# Designing an antibody Fv against ChrR

The target was the bacterial anti-ECF sigma factor ChrR.

Target sequence: MTEIVWKRLEDVTPQYVTEGISVCLLWQGKSNSQAMVVEIAPGAKWNGIDSHDDNSEEIFVISGIFNDGLRDYPAGTFIHHPIGSSHIPQSMTGCKLFIFYPAKLSK

Starting Fv: VH: QVQLVQSGAEVKKPGASVKVSCKASGYTYYPEYDNWVRQAPGQGLEWMGEIDSLDDETYYDEKFQGRVTMTRDTSISTAYMELSRLRSDDTAVYYCAREETLANFRKMYWGQGTTVTVSS VL: DIQMTQSPSFLSASVGDRVTITCRASQSIRRKLAWYQQKPEKAPKRLIYKASNLESGVPSRFSGSGSGTEFTLTISSLQPEDFATYYCQQTYSSTYTFGQGTKLEIK

A model of the two together, with the target as the first chain:
């Protein structure tokens, strides 16, 4: 990595990955590492099971209340989902998340 | 929406080479992985290999090692598959397929297929 | 290479039936399995990735399950447009392999 990469969220076109859930990709690195902002509309729920096969998932709740199928996480909460975990992302209130997928430590 | 448009049908003699192109049009997610899959008449699907959009790293099935080359030209959003030393059992429909990844979400797009006929 | 064996090779069923197709891997592939549908003279279409995740736009009557070496694709209520050949594919190793296919005919 030889250059600072920066992006304003307002300049990124959101991509809907399922109804009510959108992603603004901020950065893509090697080994499937990614940084993004995810918005979950009020009442929206991931369709199926979201599993983490190759990377952990590092989540910071920017606003609203996030639920991963286990508990509610209010704004200001950090969540680490380890490799091999699965969950059902959802939000009754709507929420905005920062999510970082680190590069795999090994193949 | 992404559409993958492949080059037209080809008729080749044994010993020749064929290069199939796959041009992407429309908006895409990031990152991209291009796969090549073939299907002989009346047969099932056969994975040939893939190329990673970030570093052009390739992974080939051992059946095709030494005969297949997969490349990309990002300036024209086009992937290529070249198969050399063709023989009659290489007669098949050749598909390109692009997988986009965003978080844990995946989306796959397919080209229409390119018929390659190898006959003496 | 990891061998993928589907059963049955051929299946005939009526509209409204629940249909199950199985796929067995020669070694554990964890959850790195995909299911494809292919209609005559058409490119394949991926239905499911990571064993149970539904591809965008695929009807909810399709579902996948399993991990390790044994996987199933289920169509909960068969429709006339579901006439096709179905393939599983492992995506665990550096070389991917398809199963031999299951031809499904609608009675």
């Amino acid at each position: 990595m030889t250059e600072i990469v920066w992006k304003r969220l307002e300049d990124v076109t959101p991509q809907y990955v399922t109804e009510g859930i959108s992603v603004c990709l901020l950065w893509q690195g090697k080994s499937n590492s990614q940084a993004m902002v995810v918005e979950i509309a009020p009442g929206a729920k991931w369709n199926g099971i979201d599993s983490h096969d190759d990377n952990s998932e590092e989540i910071f709740v920017i606003s609203g209340i996030f639920n991963d199928g286990l508990r509610d996480y209010p704004a200001g909460t950090f969540i680490h989902h380890p490799i091999g975990s699965s969950h059902i992302p959802q939000s009754m209130t709507g929420c905005k998340l920062f999510i970082f997928y680190p590069a795999k430590l090994s193949k | 929406q992404v559409q993958l448009v492949q080059s037209g049908a080809e008729v080749k003699k044994p010993g020749a080479s064929v290069k199939v192109s796959c041009k992407a049009s429309g908006y895409t997610y990031y990152p991209e992985y291009d796969n090549w899959v073939r299907q002989a008449p009346g047969q099932g699907l056969e994975w040939m290999g893939e190329i990673d959009s970030l570093d052009d790293e390739t992974y080939y099935d051992e059946k095709f090692q030494g005969r297949v080359t997969m490349t990309r030209d990002t300036s024209i959003s086009t992937a290529y598959m070249e198969l050399s030393r063709l023989r009659s059992d290489d007669t098949a429909v050749y598909y390109c397929a692009r997988e986009e990844t965003l978080a844990n979400f995946r989306k796959m797009y397919w080209g229409q297929g390119t018929t390659v006929t190898v006959s003496s | 290479d990891i061998q993928m064996t589907q059963s049955p090779s051929f299946l005939s069923a009526s509209v409204g039936d629940r249909v199950t197709i199985t796929c067995r891997a020669s070694q554990s592939i964890r959850r790195k399995l995909a299911w494809y549908q292919q209609k005559p003279e058409k490119a394949p279409k991926r239905l499911i990735y990571k064993a149970s995740n539904l591809e965008s736009g695929v009807p909810s009557r399709f579902s996948g399950s399993g991990s390790g070496t044994e996987f199933t694709l289920t169509i909960s209520s068969l429709q006339p447009e579901d006439f096709a050949t179905y393939y599983c594919q492992q995506t665990y190793s550096s070389t991917y392999t398809f199963g031999q296919g299951t031809k499904l005919e609608i009675k």

None of these binders was made or tested, so every structure and binding effect is a prediction.

## The heavy-chain loops

Round 1 tried HC L54P in CDR-H2 (HC and LC mark the binder's heavy and light chains, unmarked residues are ChrR's, and each chain is numbered sequentially). In silico, the variant's affinity was on par with that of the starting design. Neither could be placed reliably on ChrR, so there were no contacts to compare, and the starting design remained the current lead.

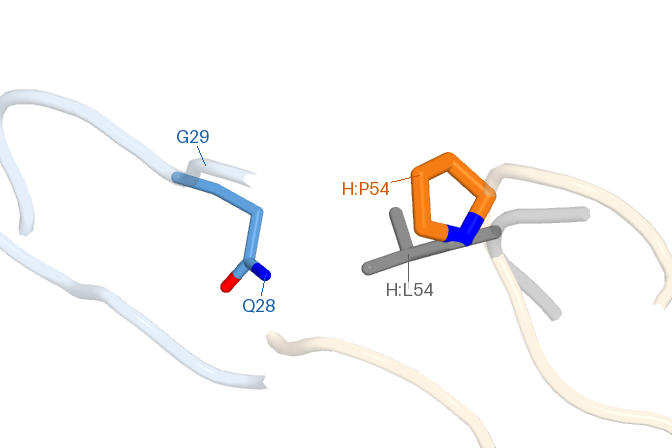
HC L54P near ChrR Gln28 and Gly29, with the old side chain gray, the new one orange and target residues blue. Throughout, dashed lines are the polar contacts of just the one model drawn; a bond that most other predictions lack is treated as absent in the text.

Round 2 made HC A103N in CDR-H3. The variant was predicted to bind less tightly than the current lead. Asparagine is larger and more polar than alanine, but without a dependable binding mode for either design, the loss could not be traced to a contact.

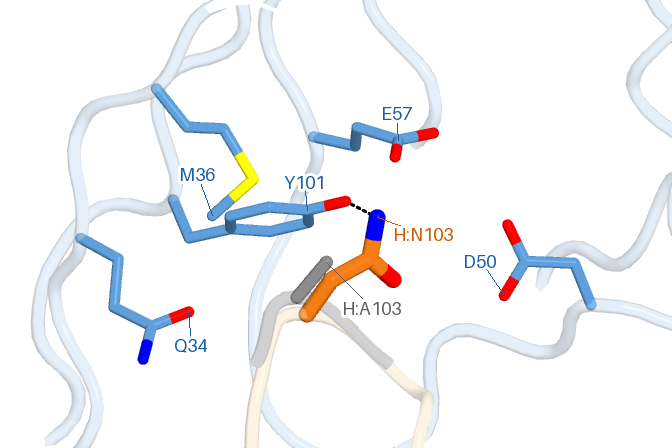
HC A103N among ChrR Gln34, Met36, Asp50, Glu57 and Tyr101.

Round 3 combined HC Y59K in CDR-H2 with HC L102Y in CDR-H3. The computed consequence was weakened binding. The placement of the Fv was again uncertain, and the round could not separate the effect of a new charge in one loop from that of a larger side chain in the other.

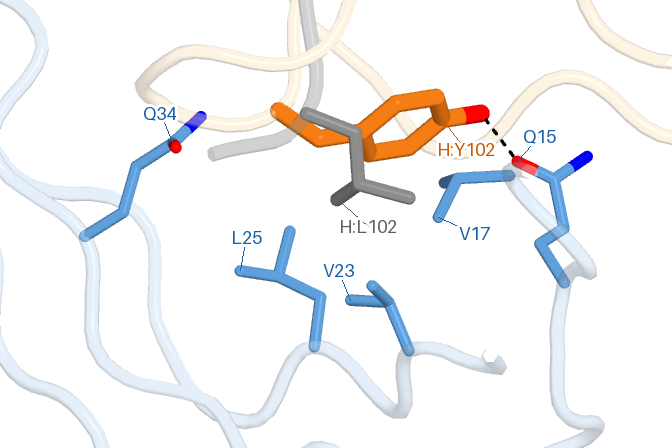
HC L102Y with ChrR Gln15, Val17, Val23, Leu25 and Gln34.

Round 4 tried HC Y29A in CDR-H1. The thing to know about this mutation is that it left the predicted strength of binding about the same. The tyrosine's contacts had been undefined, and HC Ala29 made no consistent contact with ChrR. The mutation was not kept.

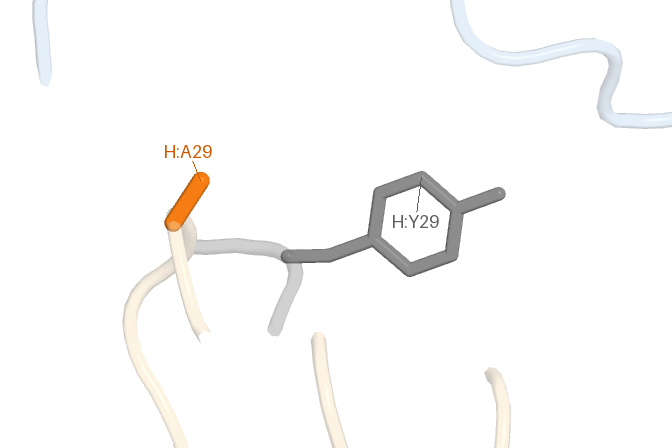
HC Y29A, with the old binder laid onto the new pose and no target residue close enough to draw.

Round 5 made HC L54Y in CDR-H2. There was reason to expect stronger binding from this mutation, and the variant became the current lead. Where the leucine design had lacked a clear binding mode, HC Tyr54 lay against Gly29 and Lys30.

Glycine leaves its backbone exposed, and lysine has a long hydrocarbon stem, so together they offer a good surface for a flat ring. That fit may explain why tyrosine helped where proline had not.

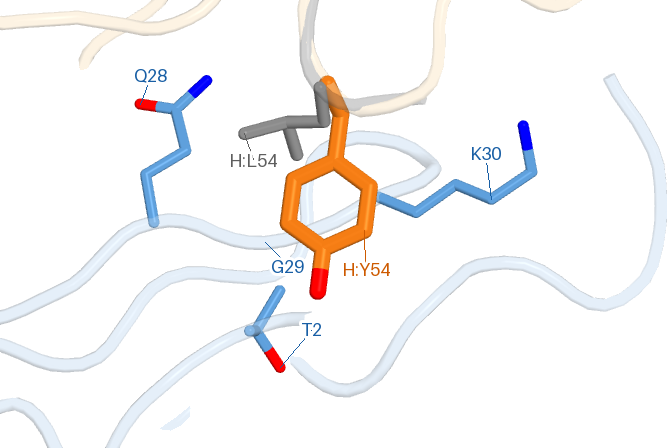
HC L54Y near ChrR Thr2, Gln28, Gly29 and Lys30, with the old binder laid onto the new pose.

## CDR-H3 and CDR-H2 against the target's strands and loops

Round 6 tested HC L102Y alone. In silico, affinity declined sharply relative to the current lead. HC Leu102 had nestled against Gln15, Val23 and Leu25, a largely nonpolar patch on the target's strands, and with tyrosine there the Fv could no longer be placed reliably.

The patch probably suited a compact aliphatic side chain and had no room for a rigid ring tipped with a hydroxyl. The same exchange of leucine for tyrosine thus had opposite predicted effects at HC positions 54 and 102.

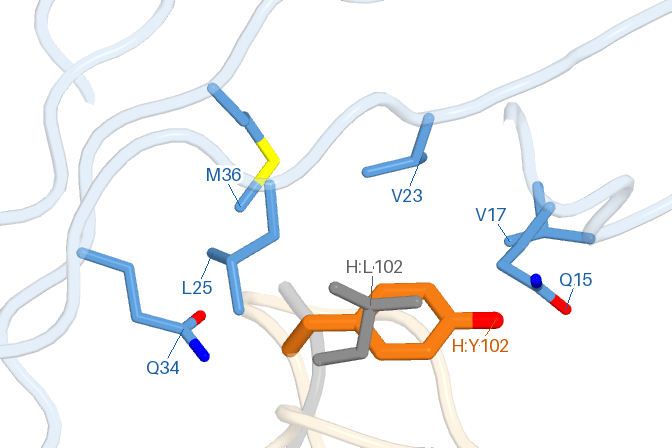
HC L102Y beside ChrR Gln15, Val17, Val23, Leu25, Gln34 and Met36.

Round 7 paired HC D56G in CDR-H2 with HC N104G in CDR-H3. The variant was modelled to bind about as tightly as the current lead and was not adopted. HC position 56 made no lasting contact before or after. HC Gly104 gave up the asparagine's hydrogen bond to Asp50, and HC Ala103 lost its packing against Tyr101.

The contacts did not explain why these losses cost so little. In general, though, a hydrogen bond can bring little net gain when both partners could bond to water instead.

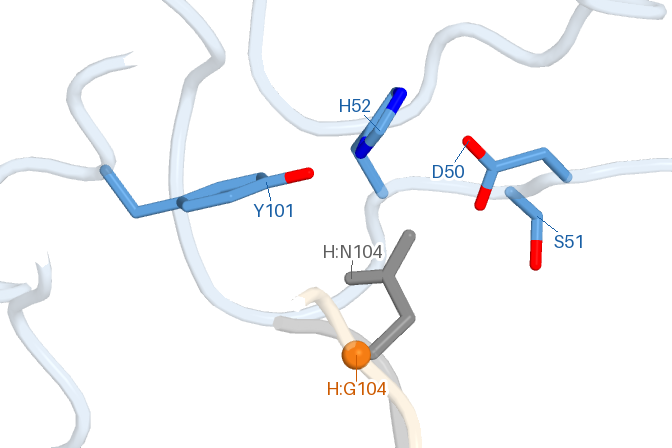
HC N104G with ChrR Asp50, Ser51, His52 and Tyr101.

Round 8 combined HC Y54K with LC R30K in CDR-L1. The predicted consequence was weakened binding. HC Lys54 only grazed Lys30 and Asn32, whereas the tyrosine had rested on Gly29 and Lys30. LC position 30 had no stable contact in either form.

The Fv also shifted. LC Asn53 gained a hydrogen bond to the Ile49 backbone, but the salt bridges from HC Asp55 to Lys30 and from HC Arg106 to Asp54 disappeared. Trading a ring for a positive charge beside a target lysine was the likelier cause, although the round did not isolate it.

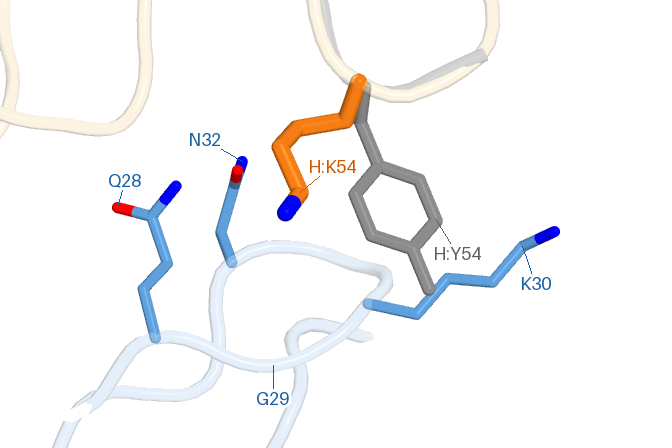
HC Y54K near ChrR Gln28, Gly29, Lys30 and Asn32, with the old binder laid onto the new pose.

## CDR-H3 and CDR-L3

Round 9 made HC F105A in CDR-H3 and LC Y92W in CDR-L3. The thing to know about this pair is that it greatly strengthened the predicted interaction, and both mutations entered the current lead. HC Phe105 had touched Val17 and Trp46, while the alanine kept only Val17. LC Trp92 brushed Lys107, where the tyrosine had made no regular contact.

Neighboring contacts changed too. HC Leu102 exchanged Leu25 for Val17, HC Asn104 gained a hydrogen bond to the Ser51 backbone, and HC Arg106 lost its salt bridge with Asp54. Removing bulk may have let CDR-H3 settle more favorably, but neither mutation was tried alone, so the credit belonged to the pair.

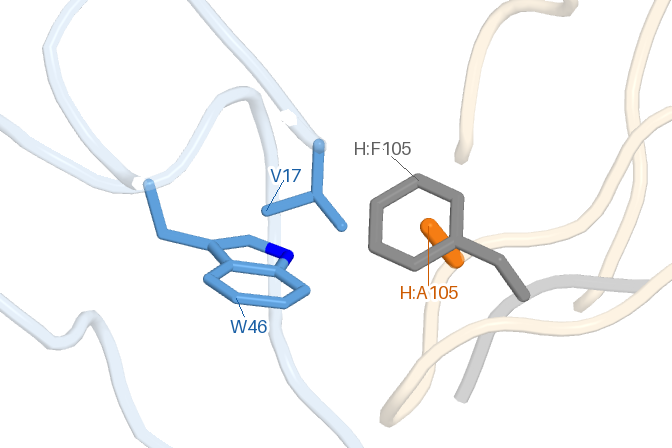
HC F105A beside ChrR Val17 and Trp46.

## The acidic loop and the strands facing CDR-H1

Round 10 combined LC R30K with LC K50L in CDR-L2. There was reason to expect weaker binding from this pair. In the current lead, LC Arg30 hydrogen-bonded to the Asp53 backbone, a contact the shorter lysine did not keep. LC Lys50 had lightly touched Ser51 and Asp53, and the leucine sat against Asp53.

LC Arg31 gained a salt bridge with Asp53, but this evidently did not compensate. The lost hydrogen bond, the nonpolar group beside a carboxylate, or both could have been responsible.

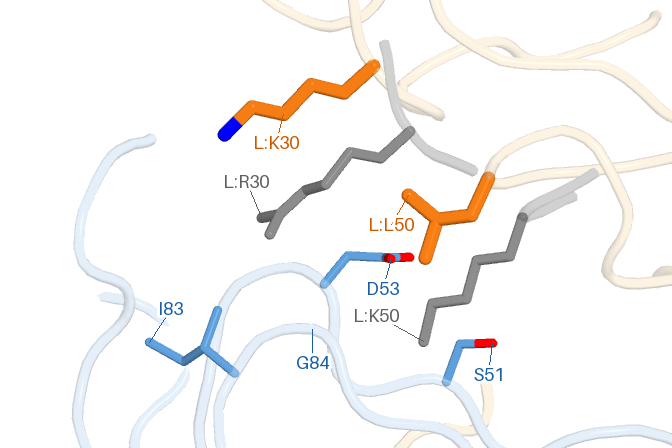
LC K50L and LC R30K with ChrR Ser51, Asp53, Ile83 and Gly84.

Round 11 paired HC Y30W in CDR-H1 with LC K32E in CDR-L1. In silico, affinity declined relative to the current lead. LC Lys32 had formed a salt bridge with Asp54, despite lying near the positive Lys104. The glutamate pressed against Asp53, bringing negative charge close to both Asp53 and Asp54.

HC Trp30 lay on Gln15 and Val17, whereas the tyrosine had lain on Leu25. HC Tyr29 gained packing with Gln15, and HC Pro31 with Leu25 and Gln28. Meanwhile, HC Thr28 lost its backbone hydrogen bond to Gln15, and target Lys30 lost its salt bridge with HC Asp52 and its packing with HC Asp55.

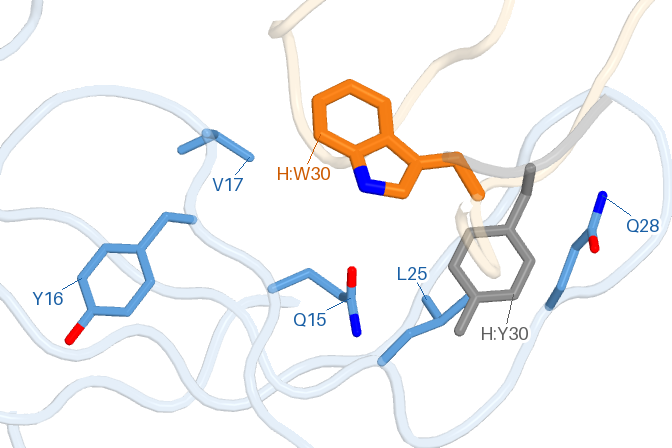
HC Y30W among ChrR Gln15, Tyr16, Val17, Leu25 and Gln28.

Round 12 tested LC K32E alone. The variant was predicted to bind far less tightly than the current lead. Again the salt bridge to Asp54 gave way to a glutamate crowded near Asp53 and Asp54. Hydrogen bonds from HC Thr28 to Gln15 and from HC Thr101 to Asn32 were lost, although LC Lys50 gained one to the Ser51 backbone.

Charge repulsion was the natural explanation. The milder decline in round 11 suggested that HC Y30W had offset some of the damage, though it was never tested by itself.

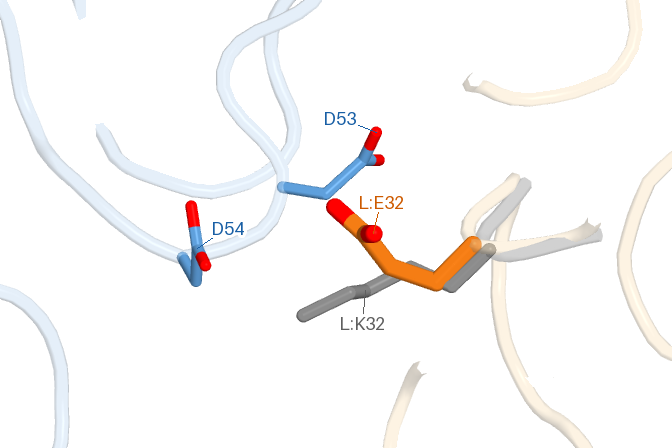
LC K32E beside ChrR Asp53 and Asp54.

## Around Lys107 and Gln28

Round 13 made LC S93E in CDR-L3. The computed consequence was preserved binding, and the current lead stayed. The serine had only skimmed Lys107, and the glutamate made no persistent contact. An opposite charge in the neighborhood was not enough to produce a salt bridge.

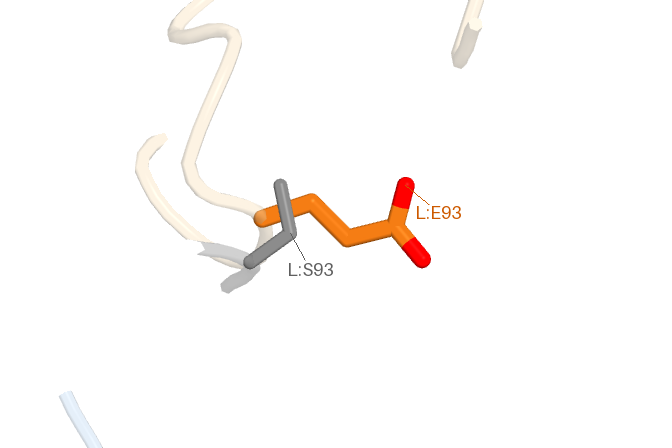
LC S93E, with no target residue close enough to draw.

Round 14 tried HC Y30R. The thing to know here is that predicted binding hardly changed, so the tyrosine stayed. Its packing on Leu25 was replaced by an arginine that lay along Gln28 and hydrogen-bonded to it, plausibly an even trade.

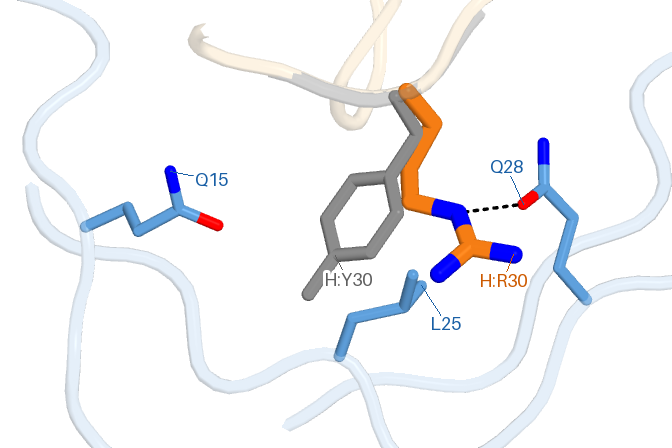
HC Y30R with ChrR Gln15, Leu25 and Gln28.

Round 15 made HC Y59W in CDR-H2. There was reason to expect neither stronger nor weaker binding, and the mutation was set aside. Both rings rested against Lys107, suggesting that tyrosine already supplied the useful surface. LC Lys32 was no longer close to Lys104, but this brought no evident benefit.

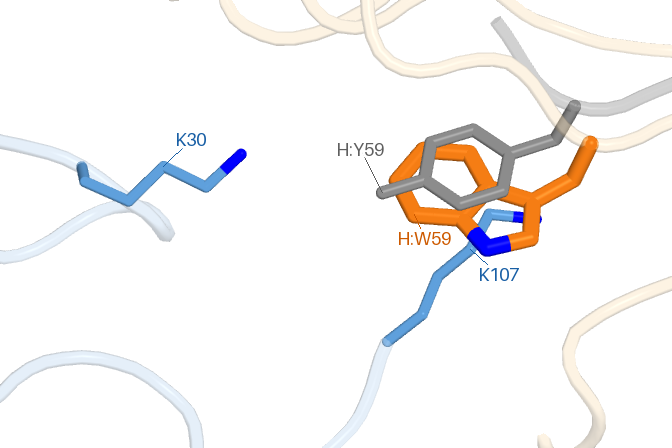
HC Y59W near ChrR Lys30 and Lys107.

## The light chain at Ser51

Round 16 made LC R31H in CDR-L1. In silico, affinity improved over the current lead, and the mutation was kept. The arginine had made only glancing contact with Ser51 and Asp53, whereas the histidine packed against Ser51. LC Arg30 gained packing with Asp53, LC Ser52 a hydrogen bond to the Ile49 backbone, and LC Asn53 one to Trp46.

The compact ring may have let the light chain sit closer. Even beside an acidic loop, shape seemed to matter more than positive charge at this position.

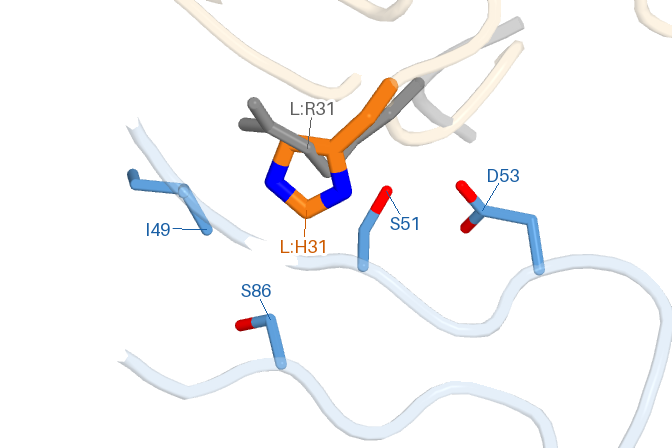
LC R31H with ChrR Ile49, Ser51, Asp53 and Ser86.

## The whole interface

The best design carried HC L54Y, HC F105A, LC Y92W and LC R31H. It was predicted to bind far better than the starting design, with a confidently modelled interface.

Final Fv: VH: QVQLVQSGAEVKKPGASVKVSCKASGYTYYPEYDNWVRQAPGQGLEWMGEIDSYDDETYYDEKFQGRVTMTRDTSISTAYMELSRLRSDDTAVYYCAREETLANARKMYWGQGTTVTVSS VL: DIQMTQSPSFLSASVGDRVTITCRASQSIRHKLAWYQQKPEKAPKRLIYKASNLESGVPSRFSGSGSGTEFTLTISSLQPEDFATYYCQQTWSSTYTFGQGTKLEIK

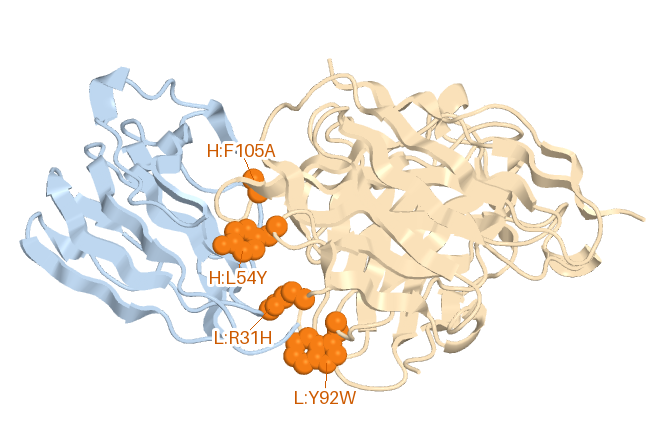
The whole final complex, with ChrR pale blue, the Fv pale orange and side chains that differ from the start as orange spheres.

The predictions favored a CDR-H3 that fitted closely, with aliphatic HC Leu102 on Gln15, Val17, Val23 and Leu25, and small HC Ala103 on Met36 and Tyr101. HC Ala105 was favored together with LC Trp92. HC Thr101 hydrogen-bonded to Asn32 and Gln34, and HC Asn104 to Asp50, Ser51 and His52, although that asparagine had seemed dispensable in an earlier lead.

Around this center, they favored an aromatic ring at HC position 54 over Gly29 and Lys30, histidine at LC position 31 against Ser51, and positive LC Lys32 facing Asp54. HC Asp55 and HC Glu57 paired with Lys30, and HC Glu50 with Lys107, though these acids were never varied. HC positions 30 and 59 and LC position 93 tolerated single mutations without predicted gain.

The predictions argued most strongly against tyrosine at HC position 102 and negative charge at LC position 32. They also disfavored asparagine at HC position 103 and, on the weaker evidence of paired mutations, lysine at HC position 54 and LC R30K with LC K50L.